# Mutational analysis of a minibinder against 5-formyltetrahydrofolate cyclo-ligase

The target is 5-formyltetrahydrofolate cyclo-ligase from Cytophagia, an enzyme of folate metabolism. Its site spans loops, strands and helices, and mixes aromatic side chains with basic ones. All structures here are predicted, and every verdict on binding is computed from them rather than measured.

Target sequence: MTKKELRHVFKQQRMALSPTEAAAQSQAIARLFFASFPVADFQAIHCYLPIRRQNEVDTFPIIDTFQQQFPRTSIVVPRSLPETGEMEHYRWTPDIELLSNQWGILEPNPSTSLHFPVQKIDLVVIPLLAFDHQGNRVGYGKGFYDRFLAQCRSNVLKVGVSFFEPVETITDANAFDVRLDYCITPSNVWRFSSTPSVSTDRL

Starting 79-residue minibinder: MRRRNLTPLERRALDAILWHDAFNDPDDPEAFREFFVLFAEQLAKDGNEGAEGLTEDELYEFFKAAFREYRAEEARRAQ

Predicted complex (target, then binder):
Amino acid sequence: MTKKELRHVFKQQRMALSPTEAAAQSQAIARLFFASFPVADFQAIHCYLPIRRQNEVDTFPIIDTFQQQFPRTSIVVPRSLPETGEMEHYRWTPDIELLSNQWGILEPNPSTSLHFPVQKIDLVVIPLLAFDHQGNRVGYGKGFYDRFLAQCRSNVLKVGVSFFEPVETITDANAFDVRLDYCITPSNVWRFSSTPSVSTDRL
Amino acid sequence: MRRRNLTPLERRALDAILWHDAFNDPDDPEAFREFFVLFAEQLAKDGNEGAEGLTEDELYEFFKAAFREYRAEEARRAQ
């Protein structure tokens, strides 16, 4: 299936989840995240704020756990700029002010929030509609995360979250798109080879 | 970046359209209508400036026309 076909199918499936199902599955994803990664070693993690009308995986269970159990880890949250396809990145402080813009999208208040340098981010929690067994992903199609991840360190840990299992193959995946290192679904942690050795794979 | 002399109504429509296009399939009629409703609600909060005397249907036709123009501009940039 192409990216466009997958956007359509998986957006419908995501919207079909009840609030109870989505909440339970988001909690399961958060539990697997903390069970699977050495989170005490991270200095800074980047985590999107869920778009509720899109029924995205709820990332607040991840954010709240960091605040309660790992208070030395910096939490970084984005503000999207649709006109350019870029994002701004702000540090979550205990007194952070979150605004809901006129389109119902949560963002940090840019007037009162502290910018965070993307080169200091160790892990990014990445929203997606679908992913495949090679770590390719389908987002909303505007390249926000591809642009953002290109600015991060090359060793940043790229962790997708999804309610749904991977598809076999995304047929129009671009070889230069930024791939995931992991994706977490409610029942599994999927690990990908981000840059397999060409000589190893060909042998 | 080009500056445009957009009316307040046109600017509100463009802002709603940018957020719709950022997160939705452009051909999803339910998502498009949702953003029209949000656009119309924000306009009403600000006293319907630029839309005085328009019916909801006329305002929806305006929103659709603005979206088509936006898509045409995006297609030209991609060439």
């Amino acid at each position: 299936m192409t990216k466009k076909e997958l956007r359509h199918v998986f957006k419908q499936q995501r919207m079909a989840l009840s609030p109870t199902e989505a909440a339970a599955q988001s909690q399961a994803i958060a539990r697997l995240f903390f069970a699977s990664f050495p989170v005490a070693d991270f200095q800074a993690i980047h985590c999107y704020l869920p778009i509720r009308r899109q029924n995205e995986v709820d990332t607040f269970p991840i954010i709240d756990t960091f605040q309660q159990q790992f208070p030395r880890t910096s939490i970084v949250v984005p503000r999207s700029l649709p006109e350019t396809g870029e994002m701004e990145h702000y540090r979550w402080t205990p007194d952070i002010e979150l605004l809901s813009n006129q389109w119902g999208i949560l963002e940090p208040n840019p007037s009162t929030s502290l910018h965070f340098p993307v080169q200091k981010i160790d892990l990014v929690v990445i929203p997606l509609l679908a992913f495949d067994h090679q770590g390719n992903r389908v987002g909303y199609g505007k390249g926000f995360y591809d642009r953002f991840l290109a600015q991060c360190r090359s060793n940043v840990l790229k962790v997708g979250v999804s309610f749904f299992e991977p598809v076999e193959t995304i047929t129009d995946a671009n070889a230069f798109d930024v791939r995931l290192d992991y994706c977490i679904t409610p029942s599994n942690v999927w690990r990908f080879s981000s840059t397999p050795s060409v000589s190893t794979d060909r042998l | 970046m080009r500056r445009r002399n957009l009316t307040p109504l046109e600017r509100r429509a463009l802002d709603a359209i940018l957020w719709h296009d950022a997160f939705n399939d452009p051909d999803d009629p339910e998502a498009f209508r949702e953003f029209f409703v949000l656009f119309a609600e924000q306009l009403a909060k600000d006293g319907n400036e630029g839309a005085e005397g328009l019916t909801e249907d006329e305002l929806y036709e305006f929103f659709k026309a603005a979206f088509r123009e936006y898509r045409a501009e995006e297609a030209r940039r991609a060439q």

Initially, the binder's helix 1 sets W19 against target S80, P82, W103 and I105, and F23 against target I51, I105 and Y140. Helix 2 also meets target W103, while the intervening loop reaches target K4, K11 and Q54. Each round mutates the best design so far.

## Round 1: D21→E, F23→G and F35→W

In helix 1, D21 forms a salt bridge with target K142 and F23 rests on target I51, I105 and Y140; in helix 2, F35 touches target W103. The mutations leave predicted affinity about unchanged and are not kept. E21 and G23 only graze the target, but W35 still meets W103. New contacts, including a salt bridge from binder D25 to target R7, may compensate.

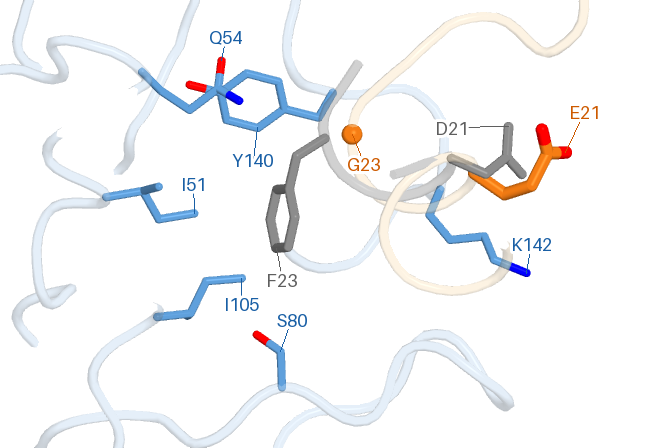
F23→G and D21→E near target I51, I105, Y140 and K142, with old side chains gray, new ones orange and target residues blue. Throughout, dashed lines are the polar contacts of just the one model drawn; only those that persist from model to model count as bonds in the text.

## Round 2: A16→I and L18→K

A16 and L18, both in helix 1, lie against target W103 and E83, respectively. This variant greatly underperforms in silico, and no reliable binding mode emerges. Branched isoleucine may crowd the tryptophan, although the lysine could equally be responsible.

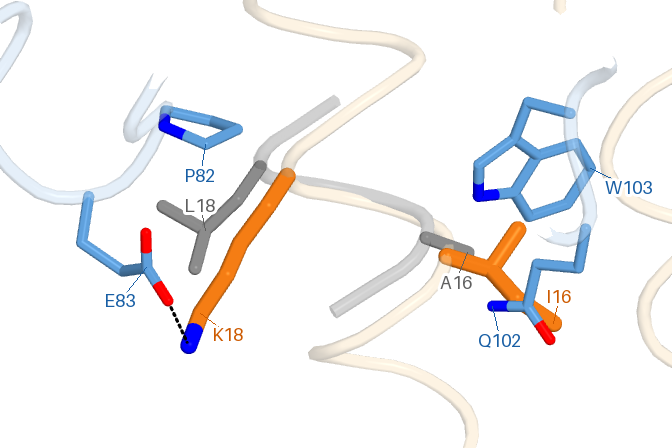
L18→K and A16→I beside target E83 and W103.

## Round 3: A16→S, F23→Y and L38→I

A16 and helix 2 residue L38 touch target W103, while F23 occupies the hydrophobic patch around target I105. The variant matches the starting design in silico and is set aside. Y23 preserves the ring's packing and hydrogen-bonds to target S80, I38 retains the tryptophan contact, and S16 loosens it. These modest changes seem tolerated together.

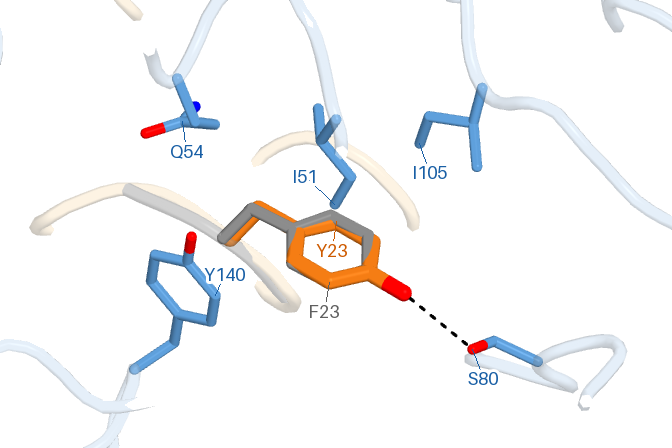
F23→Y among target I51, S80, I105 and Y140.

## Round 4: R12→W, D15→F and W19→H

Along helix 1, R12 brushes target W103, D15 hydrogen-bonds to target Q102 and W103, and W19 lies among target S80, P82, W103 and I105. Replacing them is expected to reduce affinity sharply. The complex cannot be modelled with confidence, plausibly because an acidic group and a broad packing surface disappear together.

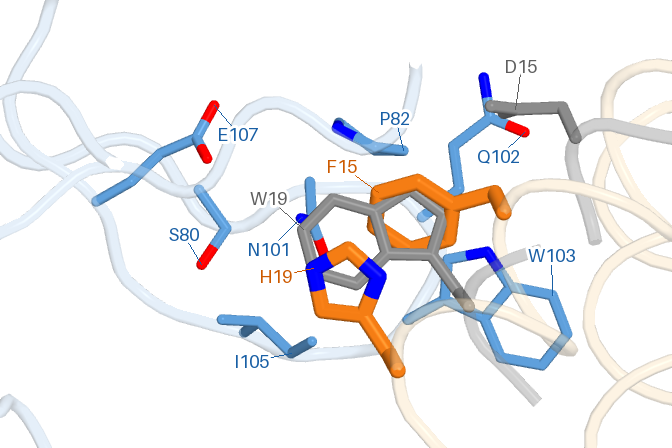
W19→H and D15→F near target P82, Q102, W103 and I105.

## Round 5: D21→W and F35→E

Binder D21 pairs with target K142, and F35 contacts target W103. The mutant underperforms in silico. W21 touches the lysine without a salt bridge, while E35 exchanges the tryptophan for an ion pair with target R53. Binder W19 and Q42 also lose target S80 and Q102, respectively. The new charge pair may be poor compensation for aromatic packing.

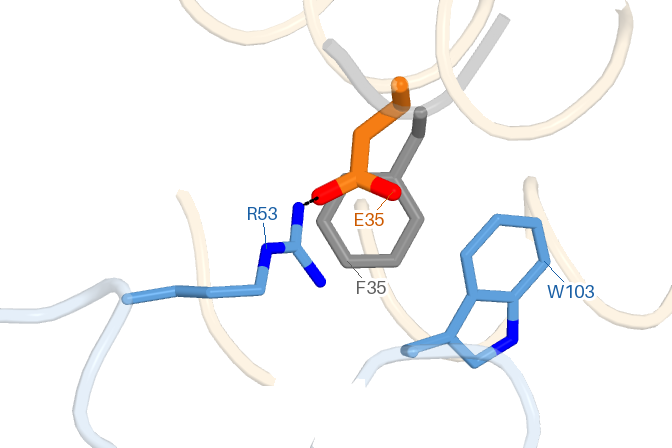
F35→E with target R53 and W103.

## Round 6: A22→W and E34→D

Helix 1 residue A22 sits against target P82 and F144, and helix 2 residue E34 forms a salt bridge with target R53. These mutations are expected to reduce affinity. W22 additionally reaches target S80 and Y140, but the shorter D34 loses its partner, and the binder's loop loses bonds to target K4 and Q54. The bulky ring may displace its neighbours.

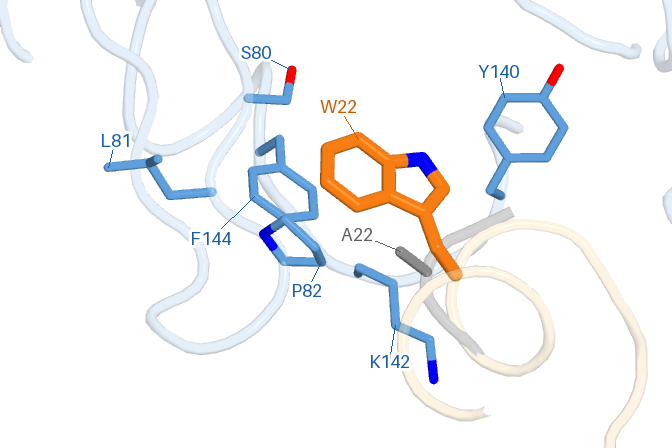
A22→W among target S80, P82, Y140 and F144.

## Round 7: D25→P and L38→Y

Loop residue D25 has no stable partner on the target, whereas L38 leans on target W103. In silico, the variant underperforms by a wide margin, and its placement is uncertain. Proline could distort the loop, or tyrosine could be too large beside the tryptophan.

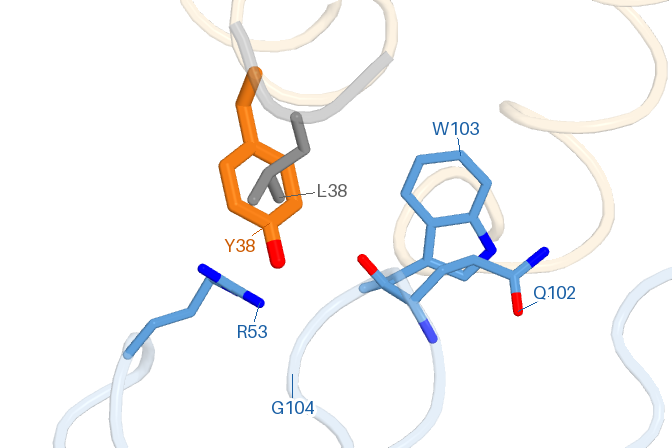
L38→Y laid onto the earlier design's pose, near target R53 and W103.

## Round 8: D15→A, D25→R and F35→M

Binder D15 and F35 both engage target W103, while D25 makes no lasting contact. A large reduction in affinity is expected, and no dependable complex is predicted. Removing a carboxylate and an aromatic ring from around the same tryptophan is a possible cause, as is placing arginine near a basic surface.

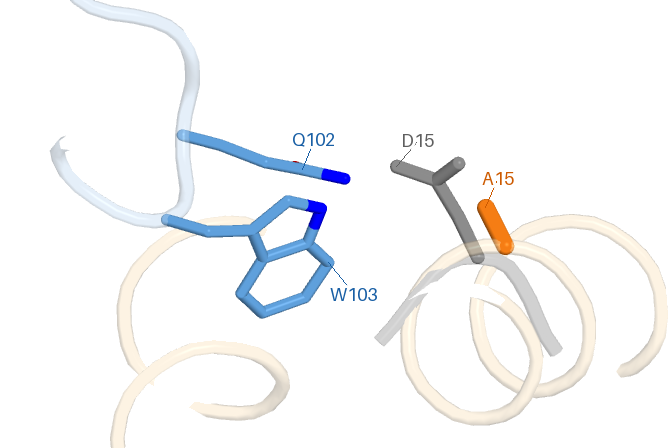
D15→A beside target Q102 and W103.

## Round 9: M1→Q, D15→E and T55→S

M1 and T55 lie in binder loops without steady target contacts; D15 hydrogen-bonds to target Q102 and W103. Computed performance is essentially level, so the starting design stays. E15 still lies against the tryptophan but loses both hydrogen bonds, suggesting that those bonds are dispensable.

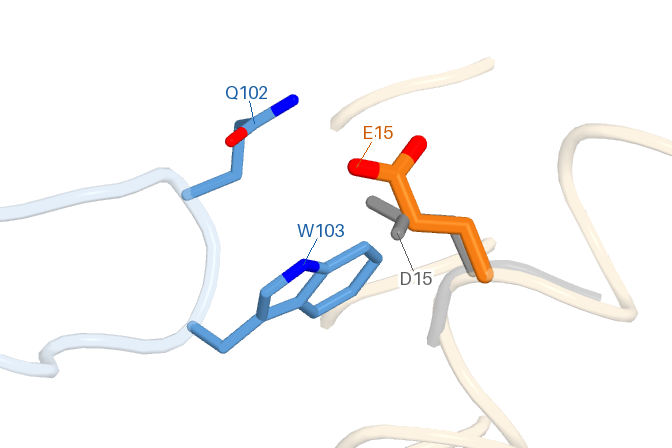
D15→E beside target Q102 and W103.

## Round 10: A16→G, D21→L and E34→L

Binder A16 touches target W103, while D21 and E34 pair with target K142 and R53. The variant outperforms the starting design in silico and becomes the best design so far. Both salt bridges vanish, and G16 and L21 make only glancing contact. However, binder L34 and L38 now lie along target R53, F39 joins target W103, and the F23 backbone hydrogen-bonds to target K11. Helix 2 may settle closer through nonpolar packing, though no single mutation can be credited.

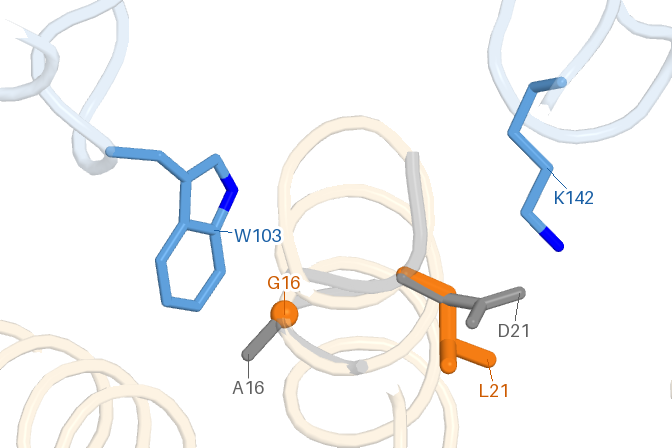
D21→L and A16→G with target K142 and W103.

## Round 11: D15→L, L18→Y and D25→Q

In the updated binder, D15 hydrogen-bonds to target W103, L18 meets target E83, and D25 skims target K4. The mutant underperforms severely in silico, with no trustworthy pose. Losing two acids may weaken attraction to this basic site, and tyrosine may fit poorly.

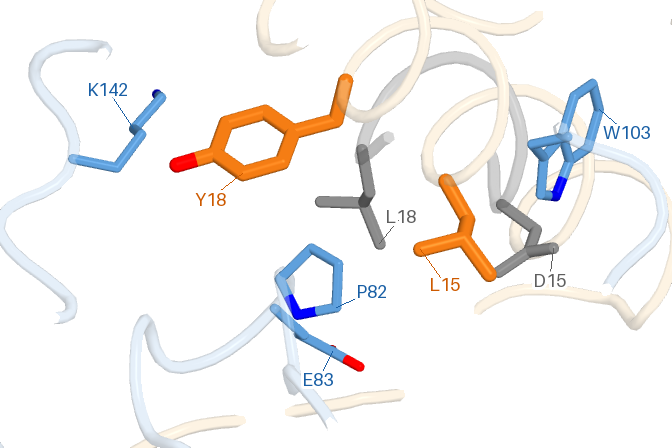
D15→L and L18→Y laid onto the earlier design's pose, near target E83 and W103.

## Round 12: A22→L and F23→Y

Binder A22 contacts target F144, next to F23 on target I51, I105 and Y140. Together the mutations are expected to reduce affinity greatly. Yet Y23 keeps the same partners and L22 adds target K142, so the contacts do not explain the result. Since tyrosine is tolerated in round 3, bulk at position 22 is the likelier cause.

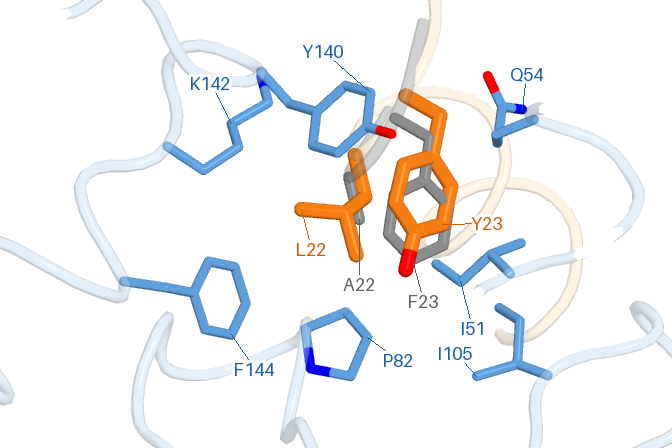
F23→Y and A22→L among target I51, I105, Y140, K142 and F144.

## Round 13: L21→D, F35→M and L38→I

Binder L21 lightly touches target K142; F35 and L38 flank target W103, with L38 also on target R53. This combination underperforms heavily in silico and cannot be placed reliably. D21 and I38 both appear in earlier tolerated designs, which casts suspicion on losing the ring at position 35, although the background differs.

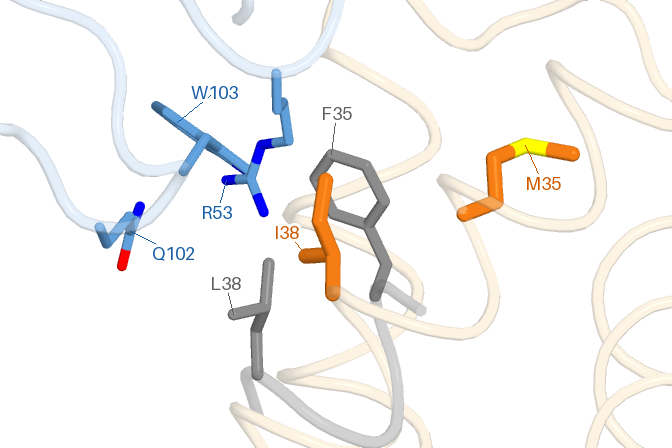
L38→I and F35→M near target R53 and W103.

## Round 14: L18→W and D25→Y

Binder L18 rests against target E83, and D25 just reaches target K4. Introducing the two aromatics is expected to reduce affinity steeply. With no credible pose, crowding at position 18 cannot be distinguished from loss of the loop's negative charge.

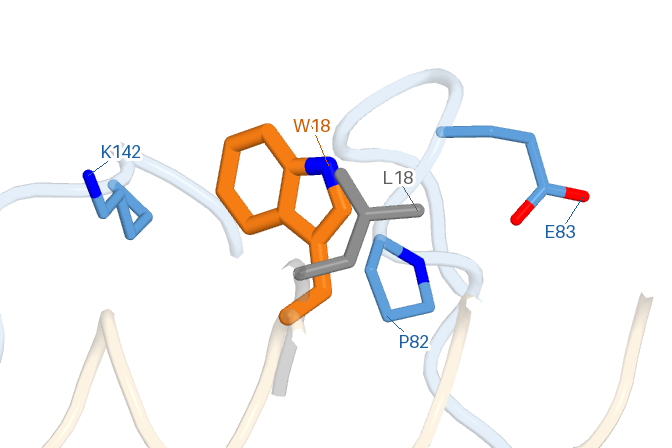
L18→W near target P82, E83 and K142.

## Round 15: F35→Y and Y60→F

Binder F35 adjoins target W103, while Y60, in helix 3, has no steady target contact. The pair is expected to enhance affinity, and both mutations are carried forward. Y35 maintains the aromatic contact, binder N24 regains its hydrogen bond to target Q54, and L38 leaves target R53. A subtle repositioning may be responsible, arising from either mutation.

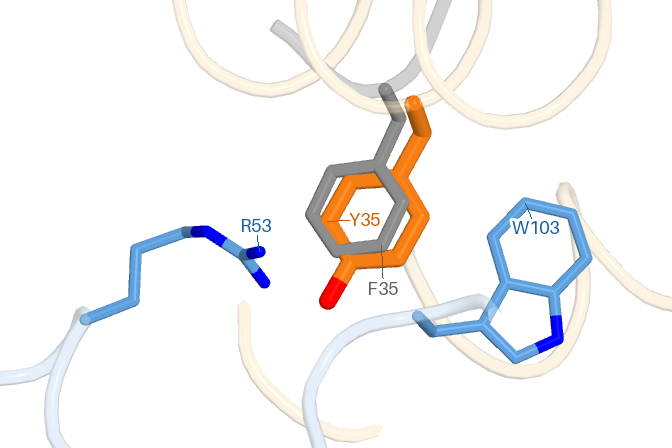
F35→Y with target R53 and W103.

## Round 16: R3→E, H20→M and R68→E

R3, in the binder's N-terminal loop, forms a salt bridge with target E83; H20 in helix 1 and R68 in helix 3 lack stable target partners. The variant outperforms the best design so far in silico and replaces it. None of the new residues steadily touches the target, and both the R3 bridge and one from binder E74 to target K142 disappear. Contacts therefore do not account for the gain, though a more negative binder may suit the basic site.

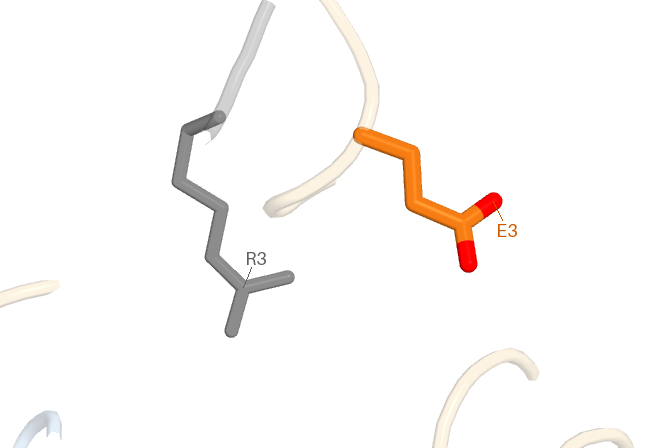
R3→E, with the old binder laid onto the new pose and no target residue close enough to draw.

## The resulting design

The round 16 design is the best overall and far outperforms the start in silico, with a confidently predicted interface. It carries R3→E, A16→G, H20→M, D21→L, E34→L, F35→Y, Y60→F and R68→E.

Final sequence: MRERNLTPLERRALDGILWMLAFNDPDDPEAFRLYFVLFAEQLAKDGNEGAEGLTEDELFEFFKAAFEEYRAEEARRAQ

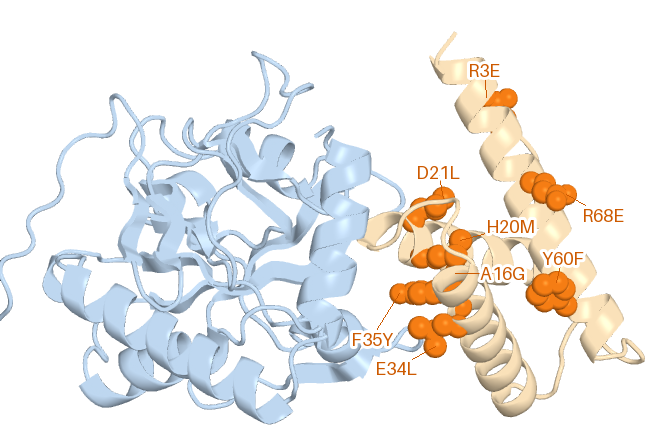
The final complex, with the target pale blue, the binder pale orange and side chains that differ from the start as orange spheres.

The predictions favor a binder that surrounds target W103, here with D15, W19, Y35, L38 and F39. Because mutations come in groups, individual preferences remain inferences: an acid at binder position 15, small residues at 16 and 22, leucine at 18, tryptophan at 19, an aromatic ring at 35, and aliphatic side chains at 34 and 38. Binder F23 covers target I51, I105 and Y140, but appears replaceable.

They also favor a polar, acidic binder loop, with N24, D27 and D28 engaging target K4, K11 and Q54, whereas salt bridges to target R53 and K142 seem unnecessary. The changes to avoid, judging by predicted affinity, are added bulk at binder positions 16 and 22, lysine or aromatics at 18, tyrosine at 38, loss of the ring at 35, and removal of the acid at 15 or 25.